Side-chain swaps in a minibinder against a plant RING-type protein

The starting design was an 80-residue helical minibinder, modelled against a RING-type domain-containing protein from flowering plants (Mesangiospermae).

Target sequence: MLLSVFLALFLPCAGKGLSAAELSKLPEVAAKELPMGNECAVCLDDIEPEQIARRIPVCNHGFHIECADRWLAKHPFCPVCRGKIDRERLVVDPDGGDGEDSPV

Starting design: DPLDLDEFYREFRQYVPGISEEEFRRMVDRMLNSSDPGANMKMLEYLKNKYGVDEDKLFDIMEIFIRIKRRYKRLRRLQQ

Predicted starting complex, target first:
């Protein structure tokens, strides 16, 4: 019946943007560690250096957590470089032992 | 105008042809003075709904706003 298609409430949104579960899988780093700088293109304000920011894996652009989540929930593309977010890579990531092990 | 919004408006209206300069300037004022981190997203959705702006053009609009904000921050820094 419609219970199995109850996700239809989310189909239009899921077809465009990332789900909450997918958003939570994006890398979170201190803004001072962002390779592309600490300016959030979504709200147009700087991210405090010690504040945790959301980083886009492919292009390394970063944003406030809330800003990234709002944008990516509707537009699965980096707000700066227009690179599409690869949902399949979100499942595998984030760092083949770098963040866990401490070596690199 | 210290931000030279005439230049930005001429560029902006290429992506939003029906917008008046007065409305554009109100948008910029809201962008620069809003404490709501979602304000720019709401503005982009407004442009999409009212003016039929394509998704690709939203990125170009964001780039214009980024450049306006950078100039604003530079001007503020020079005042210090």
């Amino acid at each position: 019946m419609l219970l199995s298609v109850f996700l239809a409430l989310f189909l239009p949104c899921a077809g465009k943007g990332l789900s909450a579960a997918e958003l939570s899988k994006l890398p979170e780093v201190a803004a001072k560690e962002l390779p592309m700088g600490n300016e959030c293109a979504v709200c147009l304000d700087d991210i405090e250096p010690e504040q945790i920011a959301r980083r886009i894996p492919v292009c390394n652009h970063g944003f406030h957590i809330e800003c990234a989540d709002r944008w990516l929930a509707k537009h699965p593309f980096c707000p700066v470089c227009r690179g599409k977010i690869d949902r399949e890579r979100l499942v595998v990531d984030p760092d083949g032992g770098d963040g866990e092990d401490s070596p690199v | 105008d210290p931000l030279d919004l005439d230049e930005f408006y001429r560029e902006f209206r290429q992506y939003v042809p029906g917008i008046s300069e007065e409305e554009f300037r109100r948008m910029v004022d809201r962008m620069l003075n809003s404490s709501d981190p979602g304000a720019n997203m709401k503005m982009l959705e407004y442009l999409k709904n009212k003016y039929g702006v394509d998704e690709d053009k939203l990125f170009d609009i964001m780039e214009i706003f980024i450049r306006i904000k950078r100039r604003y921050k530079r001007l503020r820094r020079l005042q210090q």

The binder sat on the target mainly through its third and fourth helices. Binder M41, F59 and M62 gathered around the target's W71, with F59 also reaching target F77, P79 and R82. Binder M31, N40, I66 and K69 surrounded the target's L44. Charged residues completed the interface: binder D60 paired with target R82, while binder K69, R70 and K73 met an acidic stretch containing target E39, D45 and D46.

Plausible as they may seem, all the structures and binding effects described here were computed, not measured. Every swap was made in the binder, and each design was built on the running best and compared with it.

Design 1. The short version for M41S: likely worse binding. Binder M41, in helix 3, had lain against target V42, R70 and W71, and the serine variant could not be placed reliably on the target. A small polar side chain probably could not fill the space that methionine had occupied. The starting design remained the running best.

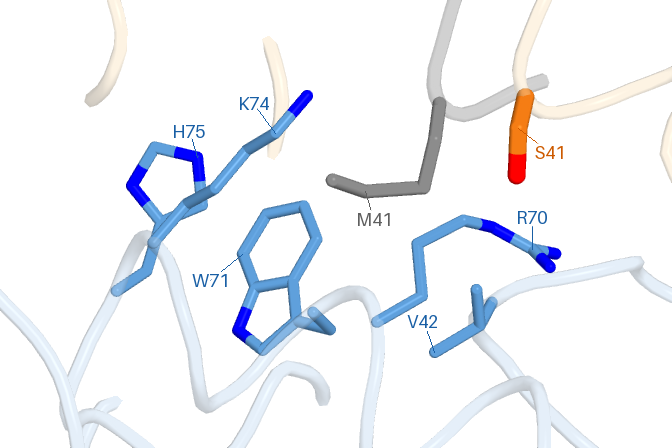
M41S, with the old side chain in gray, the new one in orange and target V42, R70 and W71 in blue. Here and below, any dashes link polar atoms that lie close in one sampled model; the description keeps to bonds found in a majority of the models.

Design 2. The E45A/E55P variant was scored against the running best, and its predicted binding was judged worse. Binder E45 in helix 3 had only grazed target K74 and H75, whereas binder E55 in helix 4 had leaned on H75 and hydrogen-bonded to it. No dependable pose emerged. Proline may have disturbed the helix, but the effects of the two swaps could not be separated, and neither was kept.

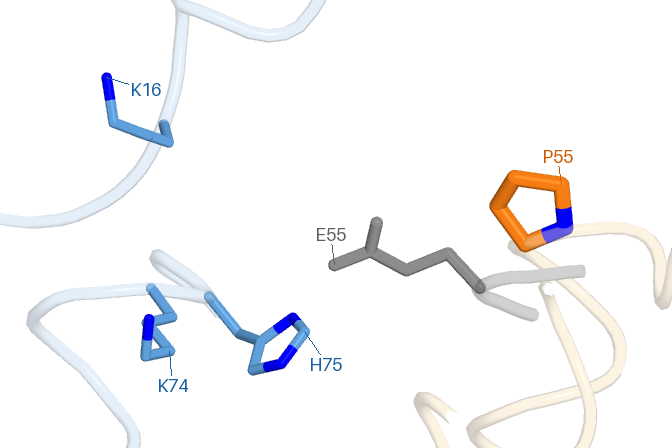
E55P beside target K16, K74 and H75.

Design 3. Introduced into the running best, D36Y/D56S/F59W produced a predicted loss in binding. The binder's loop residue D36 had made no lasting contact, and its D56 had just brushed target R82. Binder F59 in helix 4 had been nestled among target W71, F77, P79 and R82, so crowding by the larger tryptophan was a reasonable suspect. With the pose uncertain and three swaps involved, that remained a guess. All were dropped.

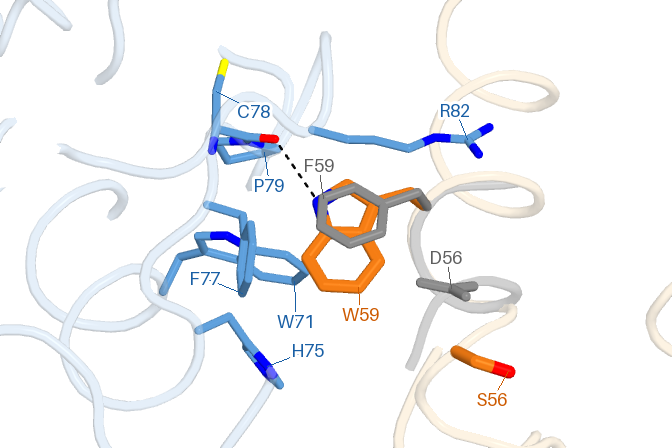
F59W and D56S near target W71, F77, P79 and R82.

Design 4. For E45R/K69R, the short version was likely much worse binding. Binder K69 in helix 4 had rested on target L44 and formed a salt bridge with target D45. Arginine preserved that charge in a bulkier form, while E45R put a positive charge near target K74, where repulsion was plausible. The model found no convincing pose to tell these possibilities apart, and the pair was discarded.

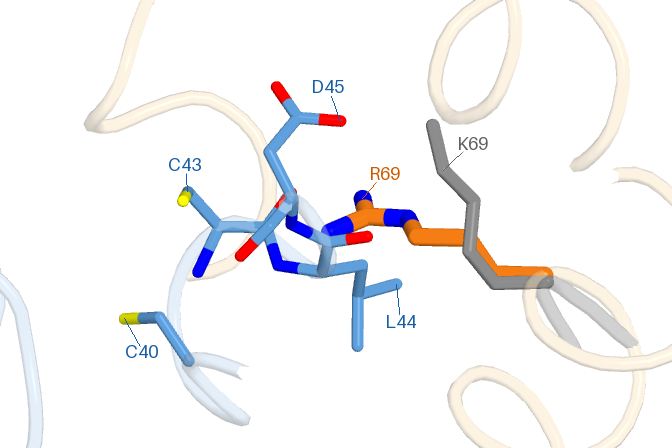
K69R, laid onto the earlier design's pose, with target C43, L44 and D45.

Design 5. Scored against the running best, E55D was judged equivalent in predicted binding. The shorter acid gave up the hydrogen bond and packing with target H75 and only skimmed target K16. Binder F59 also slipped off target P79. The lack of a clear cost suggested that the hydrogen bond to H75 was dispensable. The running best did not change.

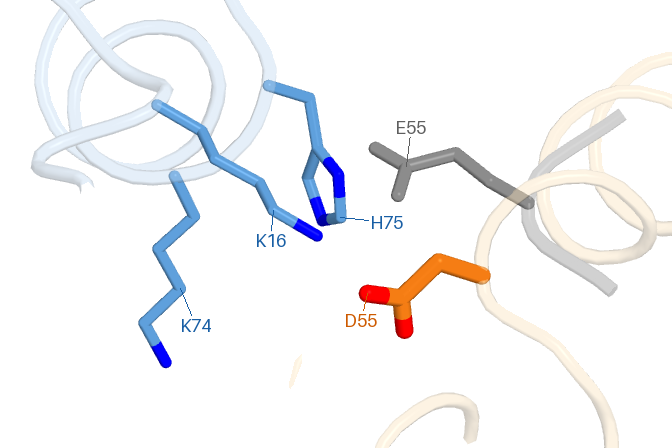
E55D with target K16, K74 and H75.

Design 6. Placed in the running best, E55Y produced a loss in modelled binding. The glutamate's contacts with target H75 gave way to a complex that could not be confidently modelled. Since aspartate had lost those contacts harmlessly, the likelier trouble was fitting a large, rigid ring here. The swap was not kept.

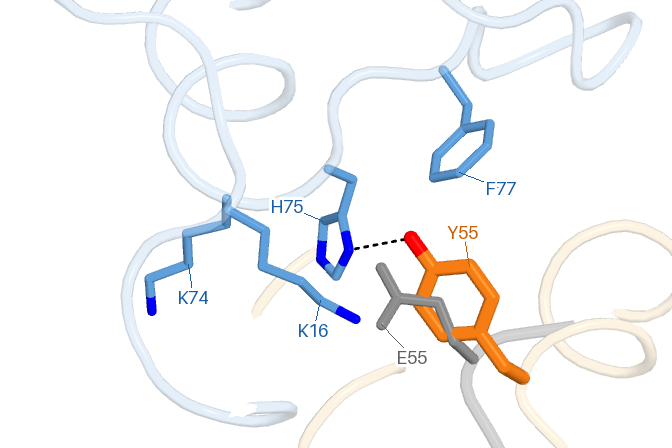
E55Y with target K74, H75 and F77.

Design 7. The short version for G38E/N40F: likely no change in binding. In helix 3, binder E38 settled against target R70, which glycine had hardly reached. Binder F40 still packed against target L44 but lacked the asparagine's hydrogen bond to the backbone of target C43. A gain and a loss may have cancelled, or neither mattered much. Both swaps were left behind.

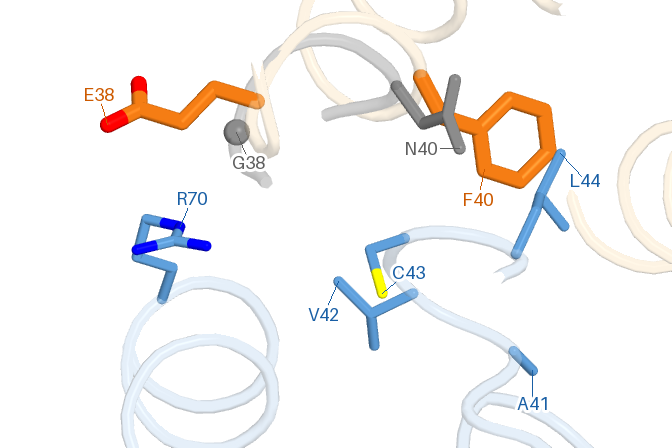
N40F and G38E with target C43, L44 and R70.

Design 8. The P37R variant was compared with the running best, and its predicted binding was judged better. The proline, in the binder loop before helix 3, had made only glancing contact with target C43, C67 and R70. Arginine stretched along target C43, H64, E66 and C67 and formed a salt bridge with E66. Its length and charge apparently outweighed the loss of binder N40's hydrogen bond to the target C43 backbone. This became the running best.

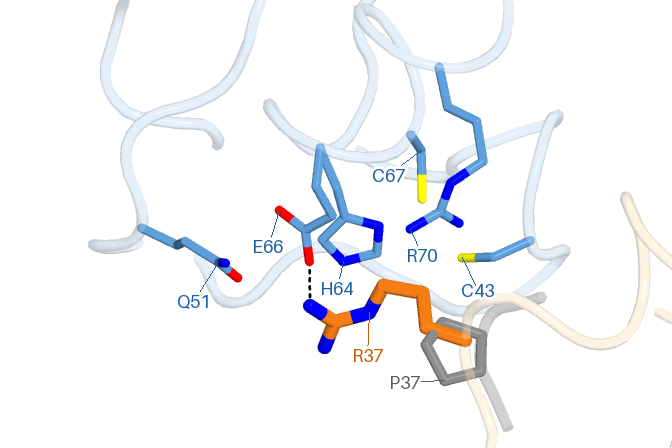
P37R with target C43, H64, E66 and C67.

Design 9. Introduced into the running best, F59E/R70Y produced a large predicted loss in binding. The first swap put an acid where phenylalanine had packed among target W71, F77, P79 and R82. The second removed the charge that binder R70, also in helix 4, had paired with target E39. Either could have been costly, and no trustworthy pose remained. Neither was carried forward.

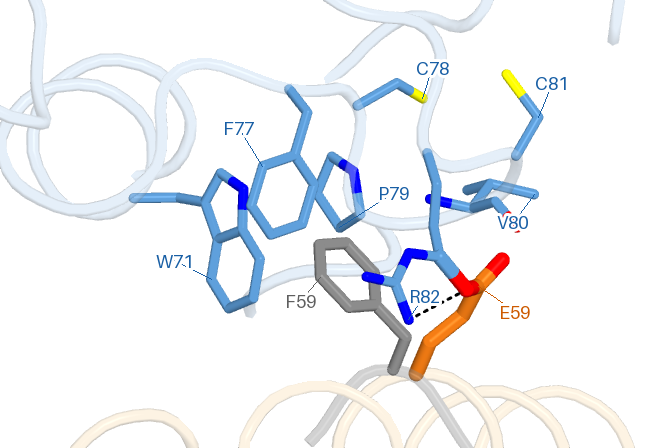
F59E among target W71, F77, P79 and R82.

Design 10. In short, N40P/K73R meant likely worse binding. Binder P40 packed against target C43 and L44 but could not donate the hydrogen bond that N40 had by then been making to the target V42 backbone. In helix 4, binder R73 retained the lysine's salt bridges to target E39 and D46 and added packing on E39. That made proline the more natural suspect, though it was not tested alone. The pair was dropped.

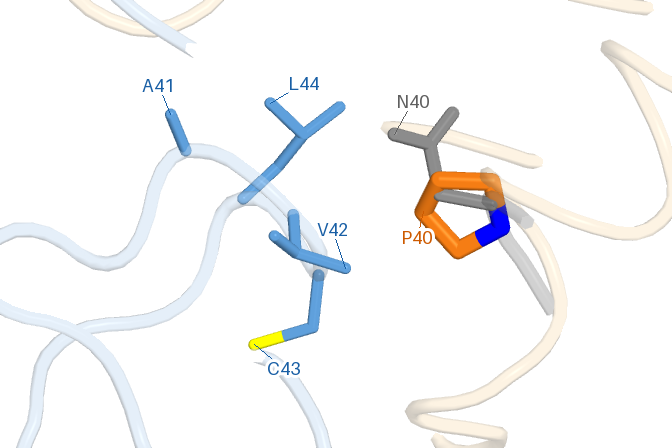
N40P beside target V42, C43 and L44.

Design 11. The K42N/E55L variant was scored against the running best, and its predicted binding was judged far better. Binder K42 in helix 3 had lacked a stable partner, but asparagine hydrogen-bonded to target R70, and binder E45 gained a salt bridge to that same arginine. Binder L55 exchanged the hydrogen bond to target H75 for packing against target W71, H75 and F77. Leucine plausibly suited these rings better than an acid and fitted more easily than tyrosine, although the credit belonged to the pair. Both swaps entered the running best.

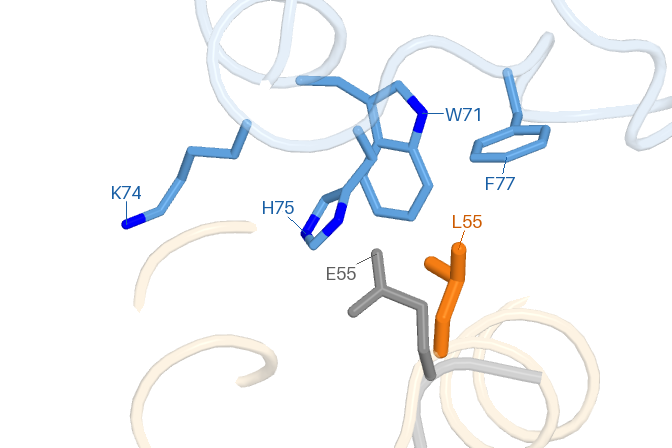
E55L against target W71, H75 and F77.

Design 12. Added to the running best, L44Y/F59Y produced a predicted loss in binding. Binder position 44, in helix 3, stayed at the fringe of target W71. Binder Y59 kept the packing on target W71, P79 and R82 and added a hydrogen bond to the target C78 backbone. Elsewhere, binder M41 picked up target V42, but binder N40 left target L44 and binder I66 left target A41. The extra bulk may have shifted the fit at a cost the new bond could not repay. Neither swap was kept.

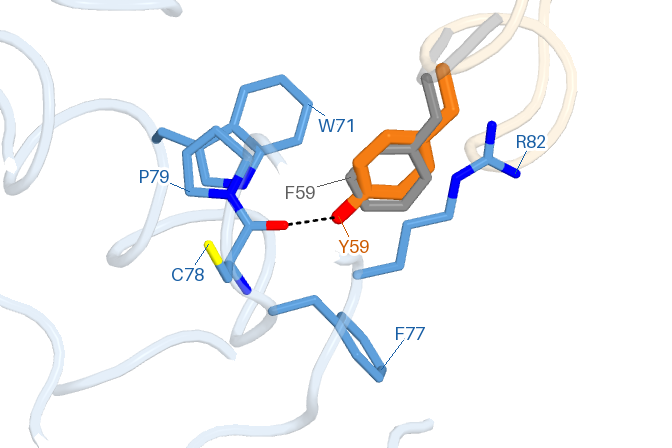
F59Y with target W71, C78, P79 and R82.

Design 13. The short version for G38W/D60E: binding likely unchanged. Binder W38 spread over target E66, C67 and R70, far beyond the glycine's reach, and binder E60 in helix 4 preserved the aspartate's salt bridge to target R82. The contacts did not explain why the added packing brought no benefit. The running best stood.

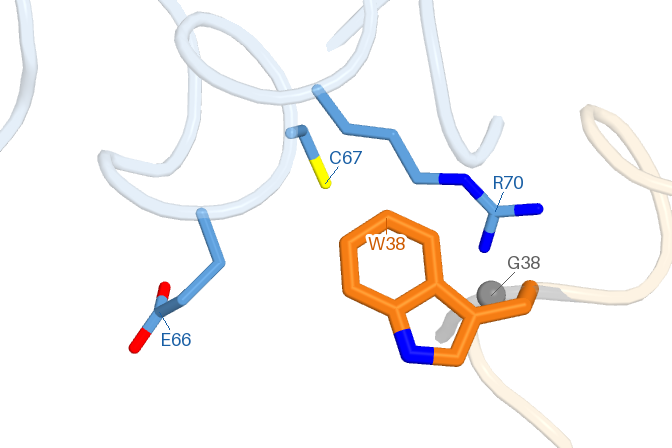
G38W over target E66, C67 and R70.

Design 14. Set against the running best, K48E/I66R was judged better in predicted binding. Binder K48 in helix 3 had scarcely met target H75, whereas glutamate hydrogen-bonded to it and formed a salt bridge with target K74. Binder R66 in helix 4 held on to target L44 but lost the isoleucine's contact with target A41, and binder E63 lost a salt bridge to target R82. Reversing the charge beside K74 offered the clearest explanation, though it was not isolated. Both swaps were carried forward.

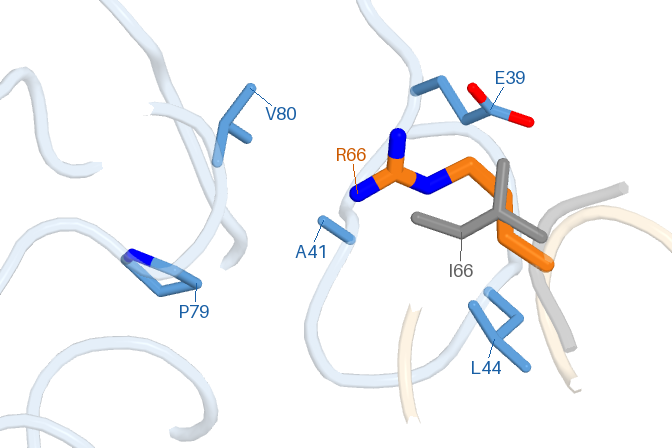
I66R near target E39, A41 and L44.

Design 15. Introduced into the running best, A39V produced no net change in predicted binding. Neither alanine nor valine at this helix 3 position held a contact with the target, which probably accounted for the indifference. Binder N40 lost its packing on target L44 without evident cost. The swap was not adopted.

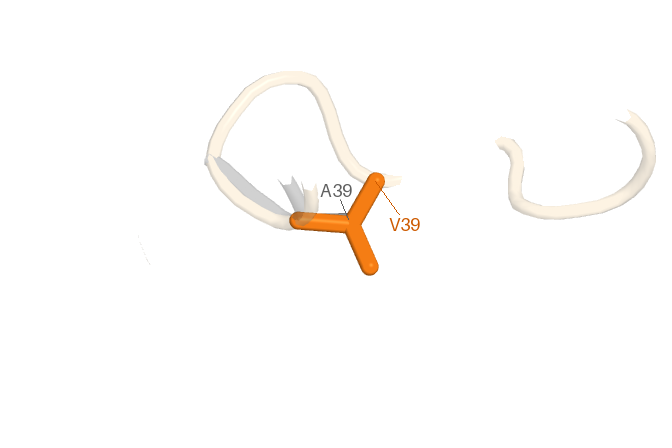
A39V, with no target residue close enough to be drawn.

Design 16. The short version for M27H/M31I/N40H: likely better binding. In helix 2, binder position 27 stayed clear of the target, and I31 largely withdrew from target L44. Binder H40 kept the hydrogen bond to the target V42 backbone and extended its packing from target C43 and L44 to V42. Binder K73 regained a salt bridge with target E39, while binder R37 lost its packing on target E66. Histidine may have helped by combining a ring with a hydrogen-bond donor, which neither phenylalanine nor proline offered. All three swaps joined the running best, with no way to divide the credit.

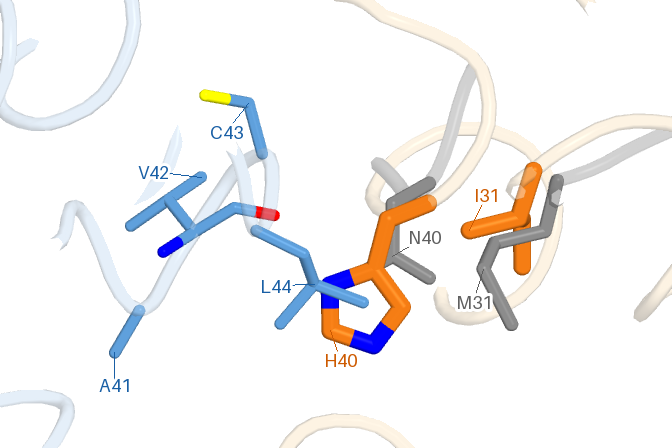
N40H and M31I with target V42, C43 and L44.

Design 17. The L44Q/F59M/K73I variant was scored against the running best, and its predicted binding was judged far worse. Binder Q44 lost the leucine's faint touch on target W71. Binder M59 still met target W71, P79 and R82 but no longer F77, and binder I73 gave up the salt bridges to target E39 and D46. Binder H40 also came off target C43. Thinner packing and lost charge pairing could both have contributed. The swaps were discarded.

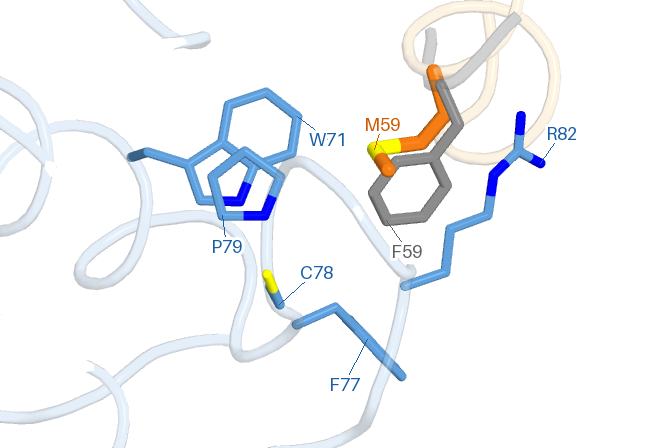
F59M with target W71, F77, P79 and R82.

Design 18. Brought into the running best, E45I/F59V/R70Q produced a large loss in modelled binding. Binder I45 touched target K74 but could not replace the glutamate's salt bridges to target R70 and K74. The smaller binder V59 reached target W71 and R82 but not F77 or P79, and binder Q70 reduced the salt bridge with target E39 to a hydrogen bond. The damage may have accumulated across all three sites, and none of the swaps was kept.

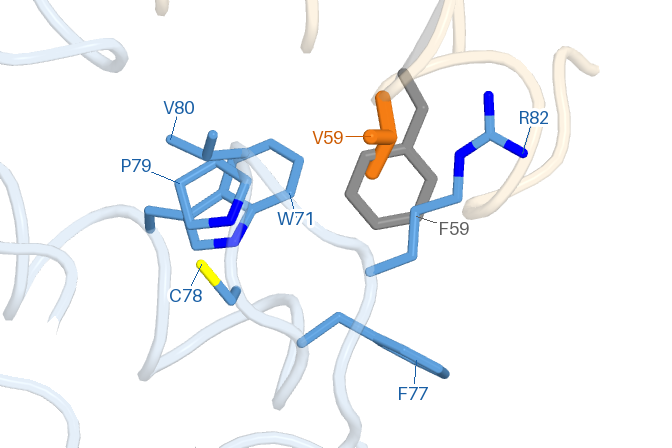
F59V with target W71, F77, P79 and R82.

The best design overall was design 16, which carried M27H/M31I/P37R/N40H/K42N/K48E/E55L/I66R. It had a confidently modelled interface and was predicted to bind far better than the start.

Final design: DPLDLDEFYREFRQYVPGISEEEFRRHVDRILNSSDRGAHMNMLEYLENKYGVDLDKLFDIMEIFRRIKRRYKRLRRLQQ

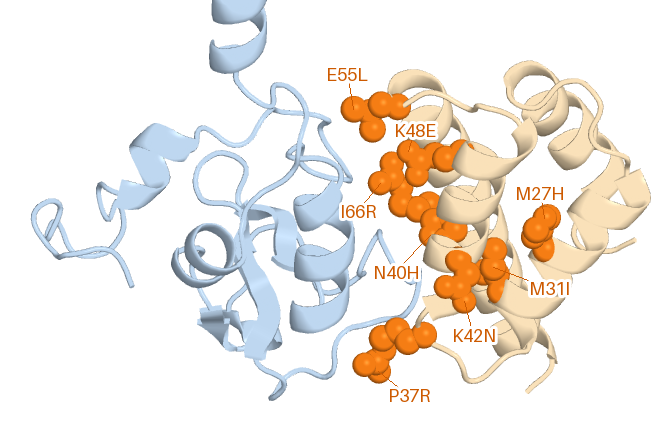
The whole final complex, with the target in pale blue, the binder in pale orange and the side chains that differ from the start as orange spheres.

The predictions favored a nonpolar center around target W71, supplied by binder M41, L55, L58, F59 and M62. Position 41 did better with methionine than serine, and leucine at 55 was part of the largest gain. Every design that replaced F59 fared worse, although each carried other swaps too.

Around that center, the predictions favored complementary charges. Binder R37 met target E66, the clearest gain from a single swap, and binder K69, R70 and K73 faced the target's acidic E39, D45 and D46. Binder acids E45 and E48 served the basic patch of target R70 and K74, helped by a hydrogen bond from binder N42, while binder D60 and E63 paired with target R82. Along target V42 to L44, the preferred design used a histidine at binder position 40 that could both pack and hydrogen-bond.

The changes to avoid, on these predictions, were a small polar residue at binder position 41, tyrosine at 55 and, less certainly, proline at 40 or 55, replacement of F59, or loss of the charges at 45, 70 and 73. Extra bulk at 38 or 39 brought no predicted reward.